Q: The target is a bacterial Fido domain-containing protein: MIPLWVETEVVLAIHDEQLAEHGGAGGIRDRMMLDSALDRPRNRHDLGGCDDICELAACYAFGLARNQGFVDGNKRVSAVVTELFLALNGYDLTANDSDVVRVWTAIAAGEMTEDDITAWIRRFASTSL

The starting antibody Fv, numbered sequentially along its heavy chain (HC) and light chain (LC), is: VH: QVQLQESGPGLVKPSETLSLTCTVSGFSVSRNTWHWVRQAPGKGLEWLGVITSKGVTAYNTPFTSRLTISVDTSKNQFSLKLSSVTAADTAVYYCARQLGIVLEHWGQGTLVTVSS VL: EIVLTQSPDFQSVTPKEKVTITCRASQSIYNALHWYQQKPDQSPKLLIKHASTLQSGIPSRFSGSGSGTDFTLTINSLEAEDAATYYCQQFYKLPLTFGQGTKLEIK

Co-folded model of the target and the binder:
Amino acid sequence: MIPLWVETEVVLAIHDEQLAEHGGAGGIRDRMMLDSALDRPRNRHDLGGCDDICELAACYAFGLARNQGFVDGNKRVSAVVTELFLALNGYDLTANDSDVVRVWTAIAAGEMTEDDITAWIRRFASTSL
Amino acid sequence: QVQLQESGPGLVKPSETLSLTCTVSGFSVSRNTWHWVRQAPGKGLEWLGVITSKGVTAYNTPFTSRLTISVDTSKNQFSLKLSSVTAADTAVYYCARQLGIVLEHWGQGTLVTVSS
Amino acid sequence: EIVLTQSPDFQSVTPKEKVTITCRASQSIYNALHWYQQKPDQSPKLLIKHASTLQSGIPSRFSGSGSGTDFTLTINSLEAEDAATYYCQQFYKLPLTFGQGTKLEIK
């Protein structure tokens, strides 16, 4: 089954919402790095042959949290977009809120590889249908 | 069998908030992904937004500042609020259930007219 | 966003004729293309999913084909009840988008 992707304009809208709710400076710091983060999971699928929804979600998580495409809110946008992608593709992230905060803090700090994130998602994402 | 029924006022004044509810039977609203789609008279279908089983929302770009989609699990309903409406928001509004990557089940639609 | 362009916008047809409707996507959407039928004053009804899979309960005179950017809905031996507007819809990328519609009328 072909994954349902989240396009840049939707990610920008999520970013605006996260800033409105939680504060922070607006704006894009580096559009090319933002685009790279959003292309990463699609390229992993289209060019790399990856069909694993959890691995593709980890691509979103890693790229959006690490690439610093936004001035603020990269960690929050990364978490929301990752959970959205999982849910749209039939997976519920079952980790509690404190575990999510801990993991995304570690991702943003460079303490988790993409493989580490994939393994964590596989343990804490369950099929929703 | 999943069934969806839209409900709400058929007439809304300009600048006010359009508020619609979709009542779901046959499945839990908290275990599915739900969409709103609208159709202006004589026009095509326009996707408005989605709410996931975990309450995450995504909205079509023109509506991000005016649209709120929410869930009431106690009533097995999900809802749409569209603020600051104009005549351009006159449309039939549909709720729909996502199954896989398809909008398989649709409500009957409800016409909302924005007029003074 | 992904633009879907249908052709034709309108077609007047005689019963028993074969009808083809096309949908072209502005980028590859693989097979994430669905077809809906909408009769006057009714909600859309799913006909074809994943470009070519006939939905349960839909008559076998309906078929779909294509992948990537070019898709076709075919109605073999059109019947009077097939007078409706037909929409293609992509489910590859949010925001979801629909084609502009193709209206079929019976003469």

A: Every structure and outcome here is a computed view of the interface, not a laboratory measurement.

Q: The first round changes L to Y at LC position 94. This CDR-L3 leucine rests against target L4 and L88 and makes backbone hydrogen bonds with target W5 and E7. True or false: the change favors binding.

A: False; it is predicted to disfavor binding heavily. No reliable bound arrangement emerges, perhaps because tyrosine is too bulky for this hydrophobic spot.

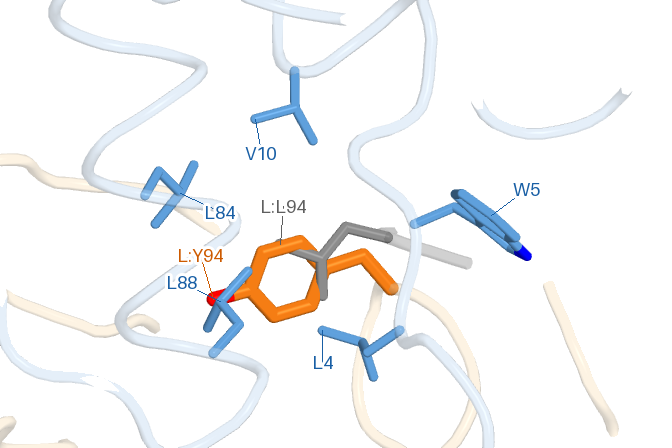
L to Y at LC position 94, with the old side chain gray, the new one orange, and target L4, W5 and L88 blue. Dashes in these pictures mark polar contacts in a single prediction; the text goes by what most predictions agree on, which may be fewer bonds.

Q: On the HC, R to K at position 31 comes with K to D at position 54. The arginine grazes target S128, and the lysine grazes target E83, D92 and L93. Good idea or bad?

A: Bad; predicted binding drops sharply, with no convincing complex. An aspartate beside two target acids could be repelled, though neither change is tested alone.

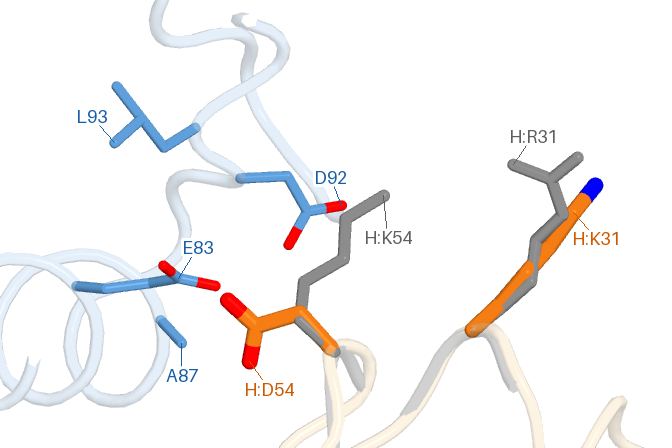
R to K at HC position 31 and K to D at HC position 54, overlaid on the earlier pose near target E83, D92 and L93.

Q: What's the verdict on N to F at LC position 31 with L to W at LC position 96? The old residues lightly touch target I2 and L4, respectively.

A: Unfavorable: much weaker predicted binding, and no dependable placement. Either aromatic group might crowd the target's N-terminal loop.

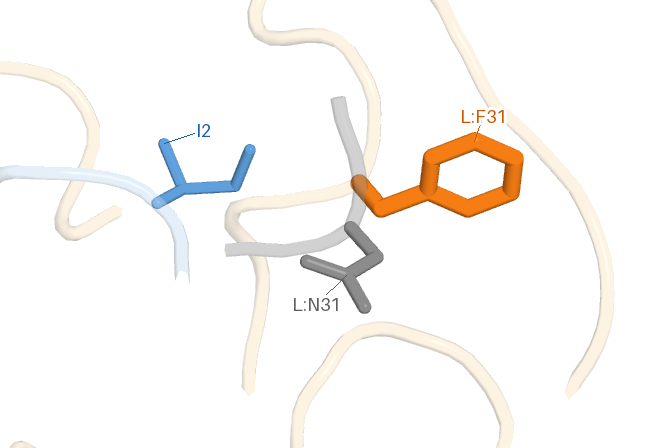
N to F at LC position 31, overlaid on the earlier pose beside target I2.

Q: Does N to Y at LC position 31 alone, replacing that light touch on target I2, make a better binder?

A: No, the two are predicted to be on par, so asparagine stays. Tyrosine also just brushes I2. Since a ring fits here, tryptophan at LC position 96 is the likelier culprit in the previous round.

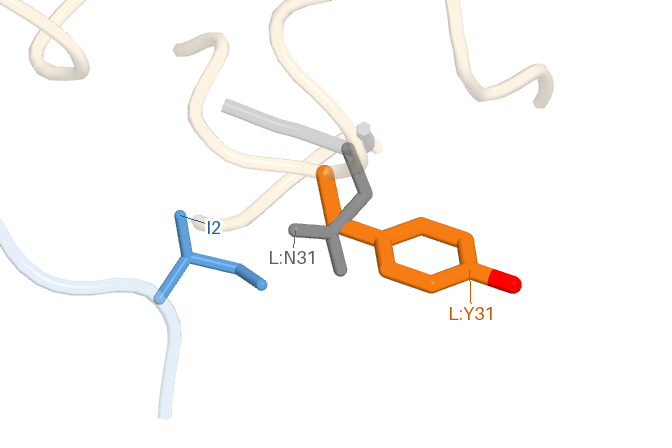
N to Y at LC position 31, beside target I2.

Q: HC T52, in CDR-H2, sits against target A87. True or false: T to D at position 52 favors binding.

A: False; computed binding is far weaker, with no trustworthy pose. Aspartate probably suffers from bringing charge close to target E83 and the nonpolar helix surface beside it.

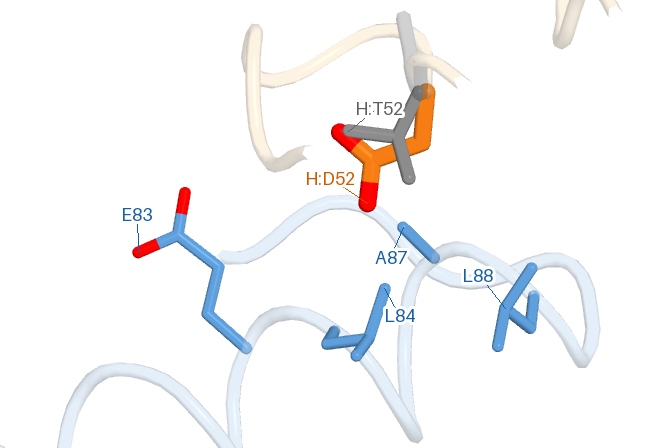
T to D at HC position 52, overlaid on the earlier pose near target E83, L84 and A87.

Q: Back to the leucine against target L4 and L88: is L to G at LC position 94 a good idea?

A: No; expected affinity plunges, and the complex is uncertain. Glycine removes the packing side chain and may loosen the loop. With tyrosine also failing, the site seems to want a medium-sized hydrophobic residue.

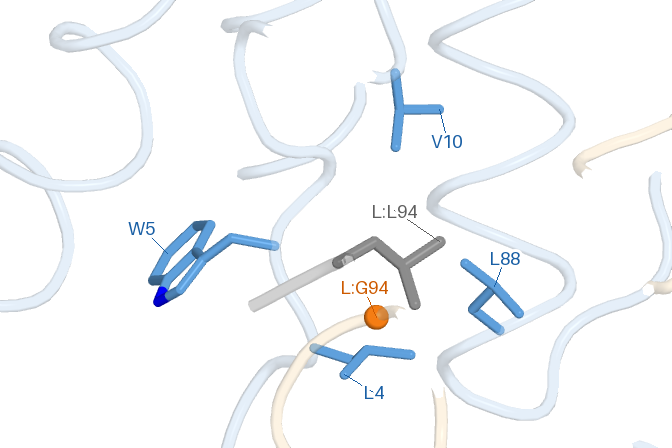
L to G at LC position 94, with target L4, W5, V10 and L88.

Q: What's the verdict on A to G at HC position 58, where alanine skims target V10 and L84?

A: Indifferent: no real change in predicted binding, and alanine stays. Glycine skims the same residues, so the methyl group apparently adds little.

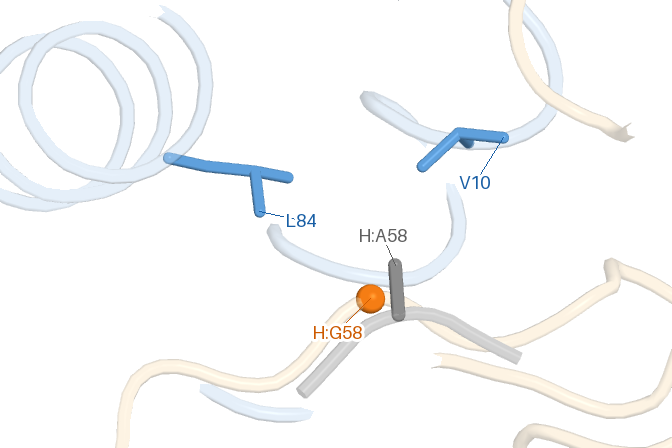
A to G at HC position 58, with target V10 and L84.

Q: HC S53 hydrogen-bonds to target D92. Does S to D at position 53 beat the working design?

A: No, they are modelled as about equal, so serine stays. The hydrogen bond gives way to two neighboring negative charges, and the contacts don't explain why that is tolerated.

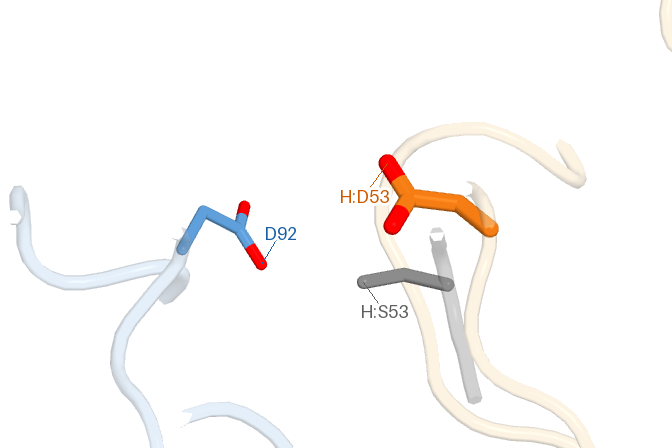
S to D at HC position 53, beside target D92.

Q: True or false: N to D at LC position 31, the asparagine grazing target I2, favors binding.

A: True, by prediction, and this becomes the working design. The aspartate has no consistent target contact. Elsewhere, HC T52 and K54 gain hydrogen bonds to target E83, and T52 meets target L84. The bonds from LC Y30 to target D46 and LC Y92 to target W5 disappear, as does HC T64's contact with target A13. A subtle resettling toward the helix may explain the gain.

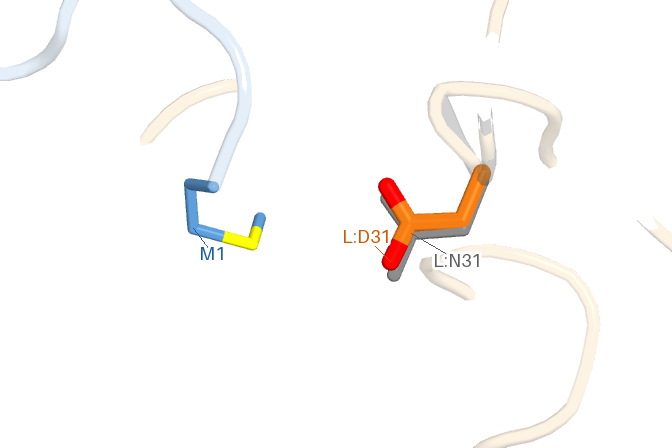
N to D at LC position 31 near target M1, with the old binder overlaid on the new pose.

Q: HC T52 now contacts target E83, L84 and A87, while HC Q98 hydrogen-bonds to the backbone of target A87 and L88. T to H at position 52 with Q to Y at position 98: good idea or bad?

A: Bad; predicted binding falls steeply. The antibody shifts, with histidine touching target A87 and bonding to D92, and tyrosine lying against target L4. The glutamine's bonds vanish, along with a salt bridge from HC K54 to target D97. New CDR-H1 contacts apparently cannot compensate, and the blame can't be divided between the changes.

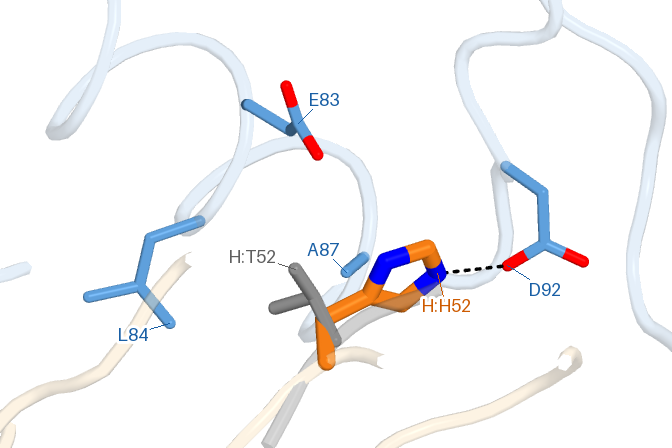
T to H at HC position 52, with target E83, L84, A87 and D92.

Q: What's the verdict on R to S at HC position 31, where arginine now just reaches target D92?

A: Indifferent: computed binding holds steady, and arginine stays. Serine makes the same marginal contact, suggesting a peripheral position.

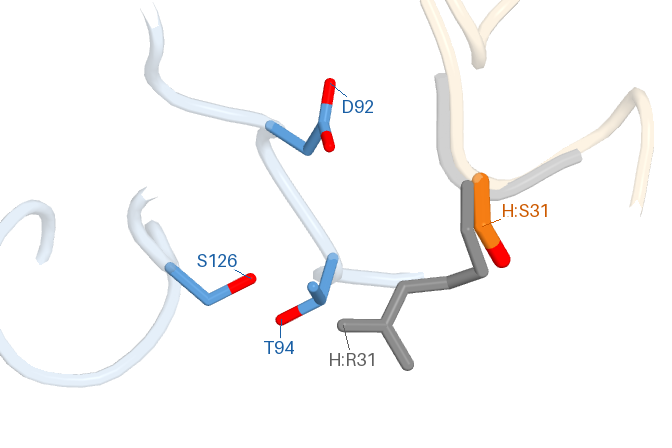
R to S at HC position 31, with target D92, T94 and S126.

Q: HC G100, in CDR-H3, brushes target G90, S128 and L129. Does G to V at position 100 give a better binder?

A: No, it is predicted to be poorer. Valine only skims target M1, L88 and L129. Despite some gains elsewhere, HC T52 loses target L84 and HC K54 loses its salt bridge. The loop may need glycine's small size or flexibility.

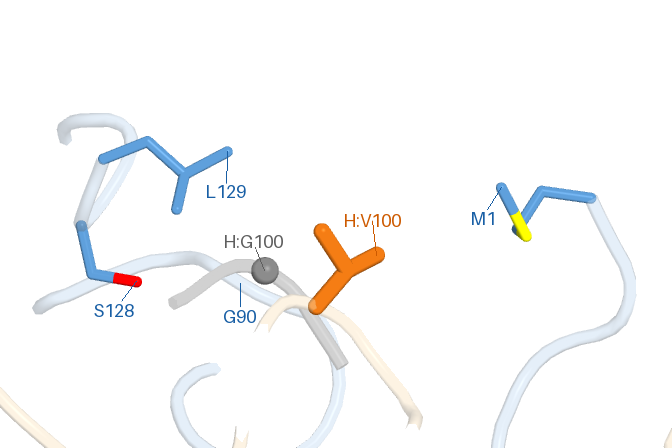
G to V at HC position 100, with target M1, G90, S128 and L129.

Q: HC V50 has no lasting target contact, and LC F91 leans on target L4. True or false: V to A at HC position 50 with F to H at LC position 91 favors binding.

A: False; the pair is expected to weaken it. Alanine makes no steady contact, while histidine keeps L4 and adds a hydrogen bond to the target's L88 backbone. These contacts don't explain the loss; reduced hydrophobic bulk at either position might.

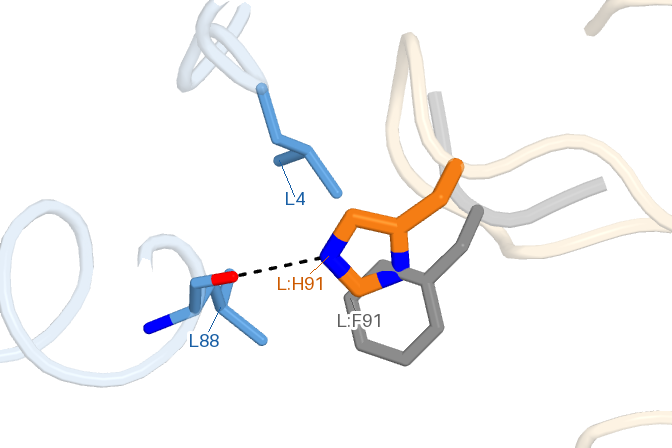
F to H at LC position 91, with target L4 and L88.

Q: T to W at HC position 33, where threonine grazes target A87: good idea or bad?

A: Bad; modelled binding is much weaker, with no credible docking. A faint contact need not mean spare room, and tryptophan probably collides with the helix.

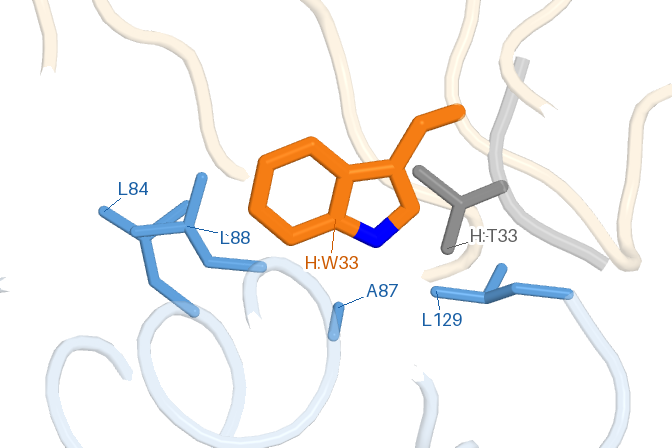
T to W at HC position 33, with target L84, A87, L88 and L129.

Q: What's the verdict on I to Q at HC position 101 with D to N at LC position 31? The isoleucine rests on target N89, and the aspartate has no steady partner.

A: Favorable: stronger predicted binding, and both enter the working design. Glutamine lies against target M1 and N89 and hydrogen-bonds to N89 and the I2 backbone. LC N31 brushes target I2 again, HC V50 meets target L88, and LC Y92 regains target W5. This design differs from the start only by the glutamine, whose amide likely satisfies polar groups that isoleucine cannot.

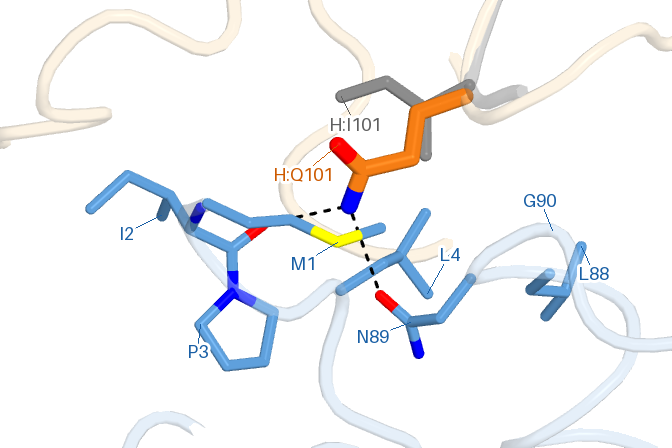
I to Q at HC position 101, with target M1, I2 and N89.

Q: Does F to W at LC position 91, replacing the ring against target L4, improve on the working design?

A: Yes, it is the better predicted binder and is kept. Tryptophan holds L4 and hydrogen-bonds to the target's L88 backbone, presumably through its ring NH. Histidine makes the same contacts, so its poorer showing may reflect its smaller ring or the accompanying change at HC position 50.

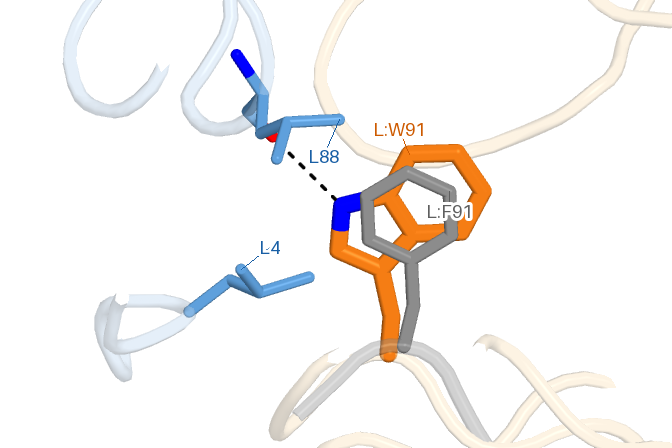
F to W at LC position 91, with target L4 and L88.

Q: Which design ranks highest overall?

A: The one with I to Q at HC position 101 and F to W at LC position 91. It has a confidently modelled interface and is predicted to bind far better than the start: VH: QVQLQESGPGLVKPSETLSLTCTVSGFSVSRNTWHWVRQAPGKGLEWLGVITSKGVTAYNTPFTSRLTISVDTSKNQFSLKLSSVTAADTAVYYCARQLGQVLEHWGQGTLVTVSS VL: EIVLTQSPDFQSVTPKEKVTITCRASQSIYNALHWYQQKPDQSPKLLIKHASTLQSGIPSRFSGSGSGTDFTLTINSLEAEDAATYYCQQWYKLPLTFGQGTKLEIK

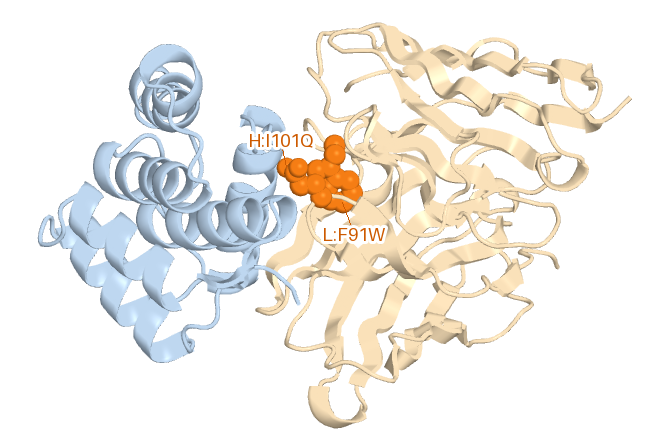
The final complex, with the target pale blue, the binder pale orange, and side chains differing from the start as orange spheres.

Q: What does this target want from a binder?

A: The predictions favor fitted hydrophobic packing around target L4 and L88, from LC L94 and W91, together with hydrogen bonds to the target's backbone from that tryptophan and from HC Q98 and Q101. The aromatic LC Y30 and Y92 cover target I2, with Y92 also holding W5. Along the acidic patch, they favor small, neutral HC T52 by target E83 and positive HC K54 by target D97.

They disfavor aspartate at HC position 52, tyrosine or glycine at LC position 94, and added bulk at HC positions 33 and 100 and probably LC position 96. HC positions 31, 53 and 58 and LC position 31 appear more forgiving.